Fitting a minibinder to an Akkermansia phosphatase

How does a small helical protein grip a surface that mixes charged side chains, greasy patches and exposed backbone? Each calls for different chemistry, and covering a polar group without offering it a partner costs energy. That is the problem posed by an IphP-type tyrosine/serine-protein phosphatase from Akkermansia glycaniphila. All structures and binding effects here are model predictions, not experimental findings.

The target, possibly one domain of the protein: MNVLPVPDDSWVILRPLGLPSGCVGTLFLMGMPGYHRADGSPKEAYGCLQKHGVDFLVNLVGISEMEERGAAYAEDWKAGRVPVDEALHFPLNDYAAPADARSFARLSHRMVARLKRGGSVAVHCANGMGRTGLLAVAVLMAMGVDRDEARASVRRAGSGVESQAQQEFLAGLEPMLRDGGCSAEVFA

The 67-residue starting binder: NDDDNNGAFKSAEELKKFLDKMIARYYPTKKDKLHYVKRFLNMLYKNGEISESTYKYLLDYFKKLLQ

The predicted pose of the binder on its target:
């Protein structure tokens, strides 16, 4: 057996998540732009977002954490310089569950609506694993995927729900995602 | 086998192959590769999805691989 495969010329920053058949949009999971670069530069991540036509970016990282873990990106974020058509800030502490279940459900449904219209959506936290995984599971559940299957699918995309608090939050959120409590009327 | 989980991975070897592919494709440096592996394995272990022996085996494997 040979040594590990040599990486190709293009590292893939965006990880696609499999969506239910019939959904024409694309959901990407990622770490914070620049987080995995030795120089901290977010430029490669910006190029990937533009190349894949990402039109809606959801940022799950609080300002203080961004400043600590990715100062260059934090500066660009605060200045409105991230090159996407639409960006939404929904900060969560690492390993923490959202404080407001209804606002998280509304975010999930907003992402689903964009995906159903064929949009390309990306979500990031710092490492691209826990908080990103939590929202990814919620989006799949809002699309009708069983919770256990949604969790498994997100793990196969390399993310996942990391804390007990997040797992319990997700279980409590499920009825709200499925019954349409965050209907189009609420978002309009 | 004893390391079956009800979710994503059926064996320690399946998980190892998955992590090999993930770090090769998505994580450019040895430091980032190892950090990702540690965090992913810890998540599965804390959630009860893999045994302590699987956790230690895979962590040791990747530490040696990525030294």
């Amino acid at each position: 057996m040979n040594v590990l495969p040599v990486p190709d010329d293009s590292w893939v920053i965006l990880r696609p998540l499999g969506l239910p058949s019939g959904c024409v949009g694309t959901l990407f999971l990622m770490g914070m732009p620049g987080y995995h670069r030795a120089d901290g530069s977010p430029k490669e991540a910006y190029g990937c977002l533009q190349k894949h036509g990402v039109d809606f970016l959801v940022n799950l990282v609080g300002i203080s954490e961004m400043e600590e873990r990715g100062a260059a990106y934090a500066e660009d974020w605060k200045a409105g310089r991230v090159p996407v058509d639409e960006a939404l800030h929904f900060p969560l502490n690492d390993y923490a569950a959202p404080a407001d279940a209804r606002s998280f459900a509304r975010l999930s449904h907003r992402m689903v609506a964009r995906l159903k219209r064929g949009g390309s959506v990306a979500v990031h936290c710092a490492n691209g694993m826990g908080r990103t995984g939590l929202l990814a599971v919620a989006v799949l559940m809002a699309m009708g995927v069983d919770r256990d299957e949604a969790r498994a699918s997100v793990r196969r995309a390399g993310s996942g729900v990391e804390s007990q608090a997040q797992q319990e939050f997700l279980a409590g959120l499920e009825p709200m995602l499925r019954d349409g409590g965050c209907s189009a009327e609420v978002f309009a | 086998n004893d390391d079956d989980n009800n979710g994503a991975f059926k064996s320690a070897e399946e998980l190892k192959k998955f992590l090999d592919k993930m770090i090769a494709r998505y994580y450019p440096t040895k430091k980032d590769k190892l950090h990702y592996v540690k965090r992913f394995l810890n998540m599965l272990y804390k959630n009860g999805e893999i045994s302590e022996s699987t956790y230690k085996y895979l962590l040791d494997y990747f530490k040696k691989l990525l030294q």

The binder's first helix lies against the target's Val12, Arg15, Arg156 and Gly158, while its second covers Met129 and the stretch from Arg155 to Glu162. Each candidate carries mutations in the template, the best binder so far, and is judged against it.

We begin with arginine in place of Phe18, in the first helix. As far as predicted binding goes, this is highly detrimental. The ring rests against the target's Arg156, whereas arginine hydrogen-bonds to that residue's backbone. Trading a flat, nonpolar surface for a like charge probably costs more than the bond repays.

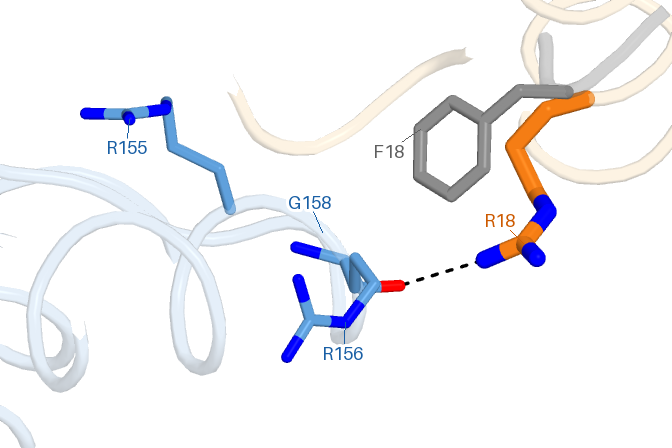
Arginine in place of Phe18 near target Arg155, Arg156 and Gly158, with the old side chain gray, the new one orange and the target blue. Here and below, any dashes link polar atoms that lie close in one sampled model; the text counts only contacts that most of the models share.

With glutamine in place of Arg39, in the second helix, modelled engagement of the target is reduced. Arginine, although near the target's like-charged Arg69, forms salt bridges with Asp94 and Glu162 and hydrogen-bonds to Tyr95. Glutamine touches Met129 and hydrogen-bonds to Asn127, but being shorter and neutral, it presumably cannot satisfy the acids.

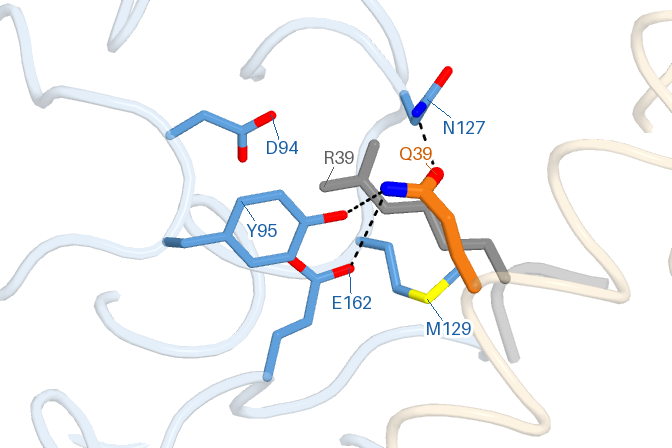
Glutamine in place of Arg39, with target Asp94, Asn127 and Glu162.

Leucine in place of Phe18 is expected to weaken binding. It leaves the target's Arg156 for Trp11, suggesting that greasiness alone does not substitute for this ring.

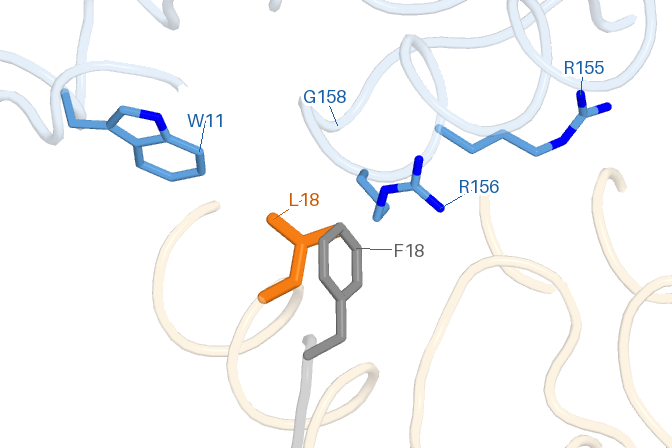
Leucine in place of Phe18, with target Trp11 and Arg156.

Should lysine be adopted in place of Arg25, the model has the target held about equally tightly. Arginine only grazes the target's Trp11 and Val12, and lysine settles against Val12. A charge-preserving swap at the rim seems to matter little, and the template stays.

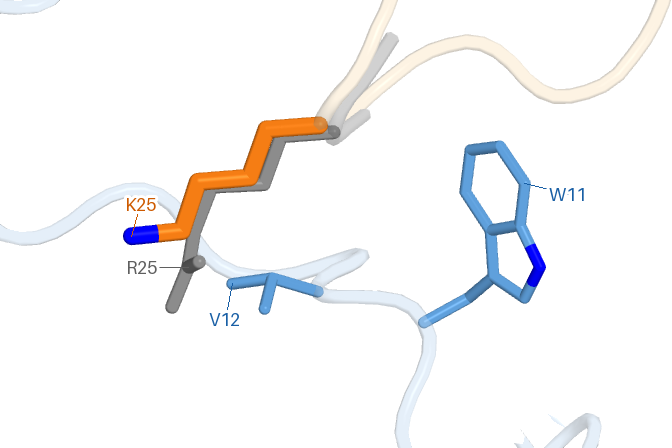
Lysine in place of Arg25, with target Trp11 and Val12.

The next candidate has leucine in place of Arg39 and methionine in place of Leu44. For predicted binding, the combination is detrimental. Methionine lies closer against the target's Arg155, but leucine keeps only the Met129 contact. As with glutamine, the missing salt bridges are the likely cost.

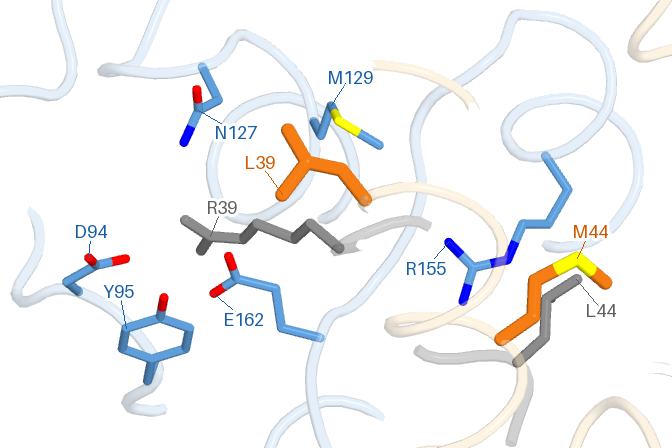
Leucine and methionine in place of Arg39 and Leu44, with target Asp94, Arg155 and Glu162.

With leucine in place of Phe18, proline in place of Ile23, isoleucine in place of Phe40 and methionine in place of Leu65, modelled engagement falls sharply. No reliable bound arrangement emerges. The rings facing the target's Arg156 and Met129 are gone, and proline tends to break helices, but blame cannot be apportioned.

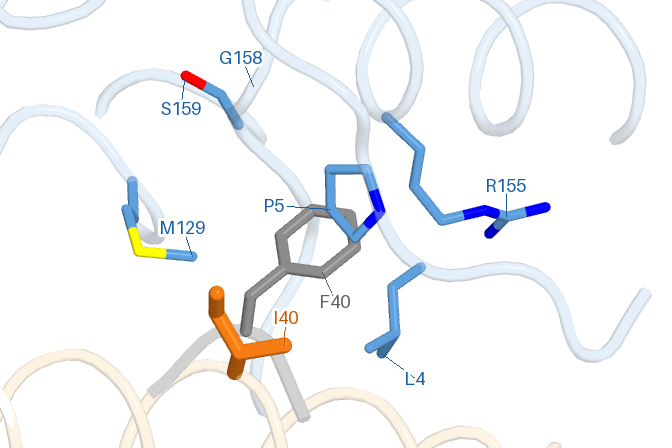
Isoleucine in place of Phe40, with target Met129, Arg155 and Gly158.

Glutamine in place of Arg39, together with tyrosine in place of Phe40, is expected to weaken binding. Tyrosine keeps the ring's contacts with the target's Met129 and Gly158, and its hydroxyl can reach the Arg155 backbone. Glutamine already fares worse alone, so this says little about tyrosine.

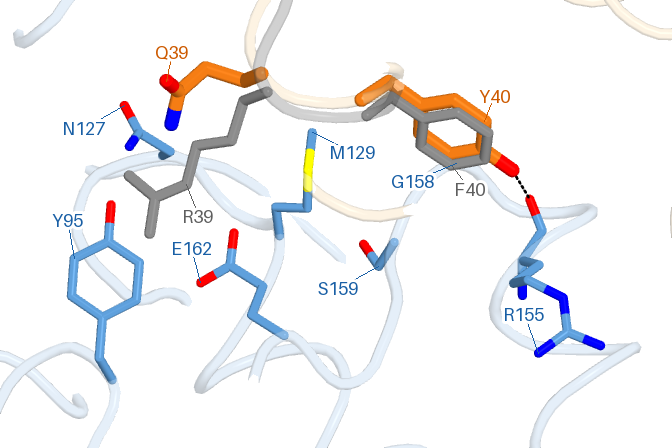
Glutamine and tyrosine in place of Arg39 and Phe40, with target Met129, Arg155 and Glu162.

Should we put alanine in place of Phe18, aspartate in place of Ala24, leucine in place of Tyr26 and arginine in place of Lys33, the predicted hold is weaker. Alanine loses the target's Arg156, and leucine gives up tyrosine's snug fit against Val12 and Arg15. The other new residues make no lasting contact, so the lost rings are the likelier cause.

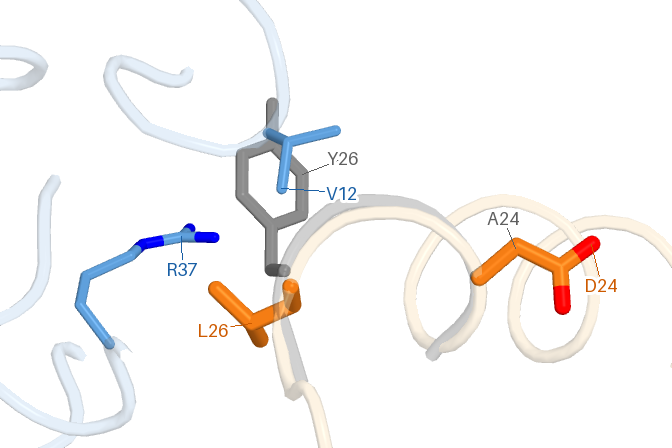
Leucine and aspartate in place of Tyr26 and Ala24, with target Val12 and Arg37 and the old binder overlaid on the new pose.

Now take glycine in place of Ala24 and aspartate in place of Phe40. In the predictions this is highly detrimental, leaving the binder's placement uncertain. Aspartate would bring a charge where a ring covers the target's Met129 and Gly158, and glycine may loosen the first helix.

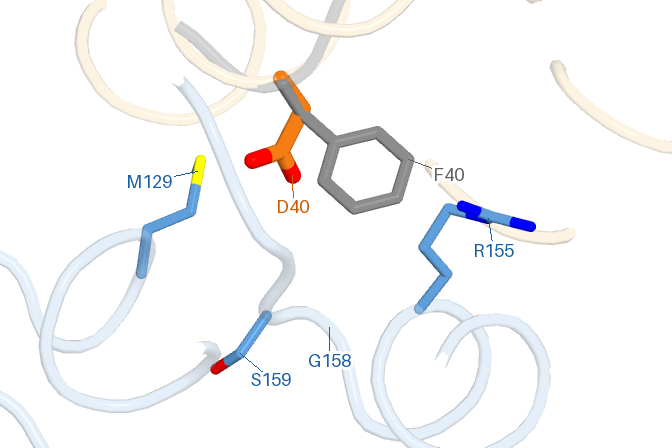
Aspartate in place of Phe40, overlaid on the template's pose, with target Met129 and Gly158.

With tryptophan in place of Phe18, tyrosine in place of Met22, valine in place of Phe40 and leucine in place of Met43, computed engagement is greatly reduced. No trustworthy complex remains to inspect. The original residues line the target from Arg155 to Glu162, where shape may matter as much as hydrophobicity.

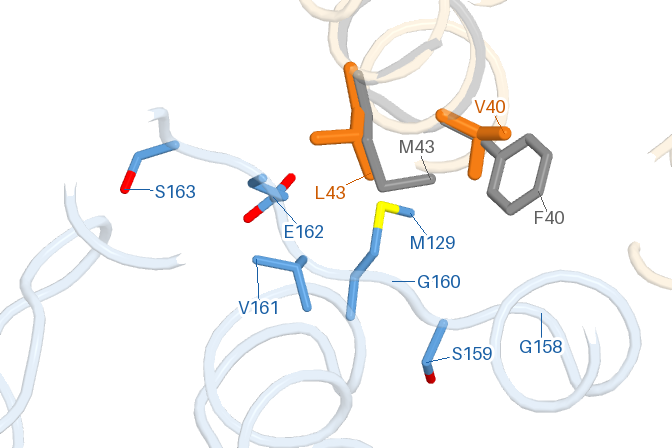
Leucine and valine in place of Met43 and Phe40, overlaid on the template's pose, with target Met129 and Gly158 through Glu162.

Aspartate in place of Phe18, with glutamate in place of Tyr26, is expected to weaken binding severely. The model cannot place this candidate reliably. Acids might seem natural partners for the target's Arg156 and Arg15, yet these positions apparently need broad packing surfaces more.

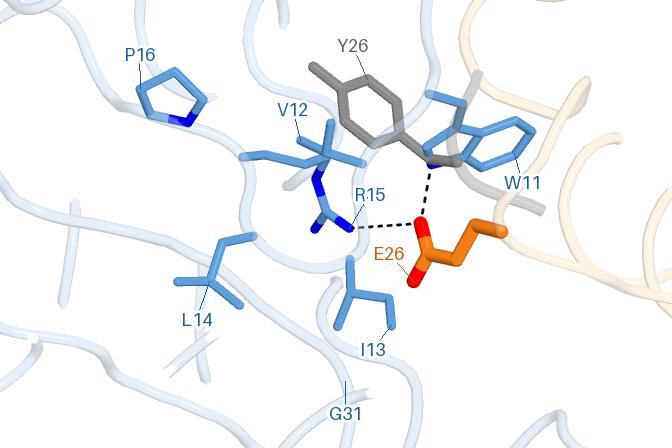
Glutamate in place of Tyr26, with target Val12 and Arg15.

Should we adopt isoleucine in place of Arg25 and aspartate in place of Glu49, the target is predicted to be held more tightly. Isoleucine, like arginine, merely brushes the target's Trp11 and Val12. Aspartate, in the loop after the second helix, keeps the salt bridge to the target's Arg155 and adds Arg151, while the binder's Gly7 backbone bonds to Arg156. Better charge pairing is plausible, though neither mutation is tested alone. This becomes the template.

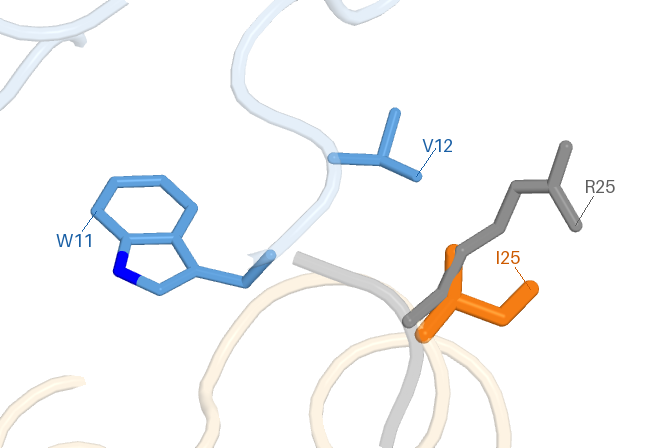
Isoleucine in place of Arg25, with target Trp11 and Val12.

Next come tryptophan in place of Phe18, histidine in place of Tyr26, serine in place of Asp32 and lysine in place of Met43. The predicted effect is highly detrimental, with no dependable pose. Both rings change shape, and lysine brings charge to a close fit against the target's Met129 and Val161; any of these could be responsible.

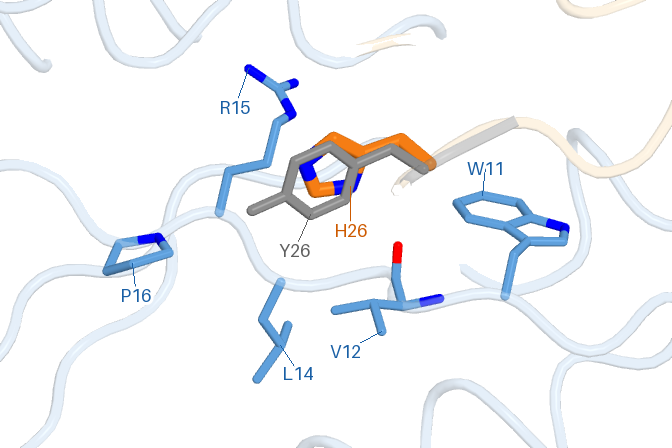
Histidine in place of Tyr26, overlaid on the template's pose, with target Val12 and Arg15.

With threonine in place of Tyr36 and tyrosine in place of Phe40, modelled engagement is reduced. The new tyrosine bonds to the target's Arg155 backbone, but threonine loses the backbone bond to Gly158 and scarcely reaches Met129. The binder shifts, and its Tyr26 leaves the target's Arg15, perhaps because the smaller residue offers less support in this setting.

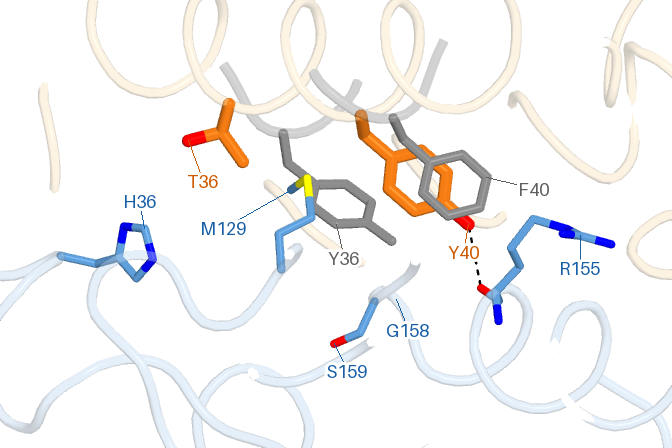
Tyrosine and threonine in place of Phe40 and Tyr36, with target Met129, Arg155 and Gly158.

Tyrosine in place of Gly7, isoleucine in place of Met22, glutamine in place of Leu44 and glutamate in place of Asn47 are together expected to weaken binding greatly. Glutamate gains salt bridges with the target's Arg151 and Arg155. However, the binder moves, the backbone bonds to the target's Arg156 and Val161 vanish, and the other new side chains make only glancing contact. New salt bridges apparently cannot make up for a disturbed fit.

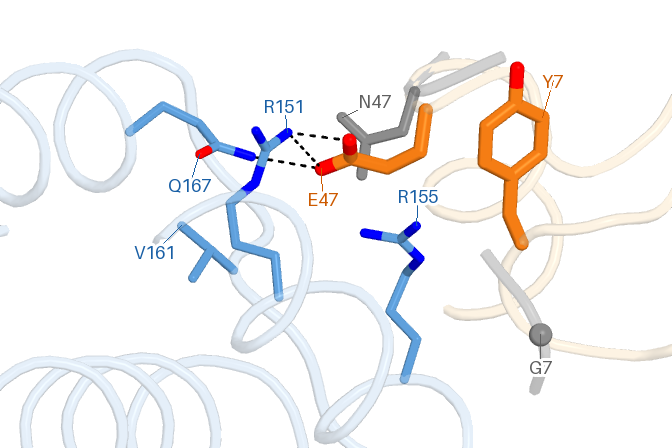
Glutamate and tyrosine in place of Asn47 and Gly7, with target Arg151 and Arg155 and the old binder overlaid on the new pose.

Should we put isoleucine in place of Met22, arginine in place of Ile25, phenylalanine in place of Tyr36 and phenylalanine in place of Met43, the predicted hold is far weaker. The pose is too uncertain to interpret. Possibly the stiffer replacements cannot follow the target's Gly158 to Glu162 loop as flexible methionines do.

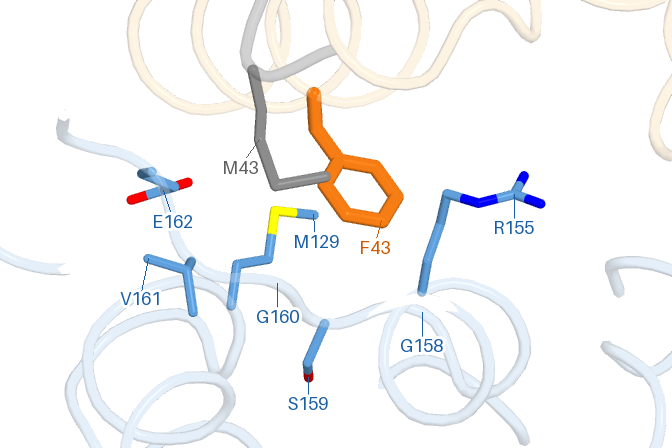
Phenylalanine in place of Met43, with target Met129, Gly160 and Val161.

Consider glutamate in place of Lys21, tyrosine in place of Asp32, threonine in place of Tyr36 and tyrosine in place of Phe40. For predicted binding, the set is beneficial. Tyr32 leans on the target's His36, which aspartate hardly reaches, and Tyr40 again bonds to the Arg155 backbone. The mutations at 36 and 40 fare worse by themselves, so Glu21, Tyr32 or both make the difference. Glu21 has no persistent contact, making the new ring the more visible explanation. All four mutations enter the template.

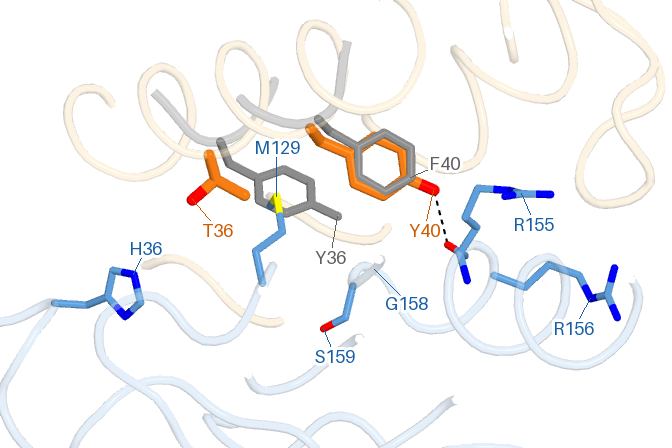
Tyrosine and threonine in place of Phe40 and Tyr36, with target His36, Met129 and Arg155.

With methionine in place of Asp4, in the opening loop, modelled engagement improves. Neither residue touches the target steadily, so direct contacts do not explain it. Elsewhere, the binder's Met22 returns to the target's Gly158, and its Asn47 bonds to Gln167. The mutation is kept.

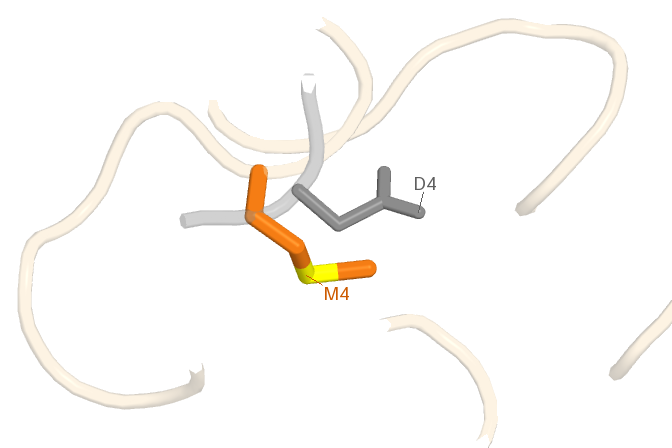
Methionine in place of Asp4, with no target residue near enough to draw.

This candidate is the best overall, with a confidently modelled interface and predicted binding far better than at the start. It carries Met4, Glu21, Ile25, Tyr32, Thr36, Tyr40 and Asp49.

Its sequence: NDDMNNGAFKSAEELKKFLDEMIAIYYPTKKYKLHTVKRYLNMLYKNGDISESTYKYLLDYFKKLLQ

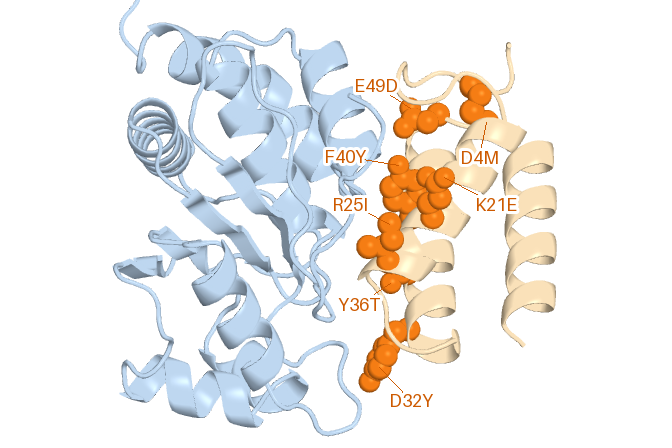
The final complex, with the target pale blue, the binder pale orange and the changed side chains as orange spheres.

The predictions most clearly favor keeping the binder's Arg39 against the target's Asp94 and Glu162, and its Phe18 against Arg156. From combined mutations, they more tentatively favor aromatic rings at binder position 26 beside the target's Val12 and Arg15, at 32 beside His36, and at 40 over Met129 and Gly158. On similar evidence, they favor flexible methionines at 22 and 43 along the target's glycine-rich loop, Asn47 for the Val161 backbone, and aspartate at 49 for Arg155. Position 25 tolerates varied side chains. They disfavor neutralizing position 39, shrinking or charging the rings at 18, 26 and 40, and sacrificing close packing simply to offer the target's arginines another acid.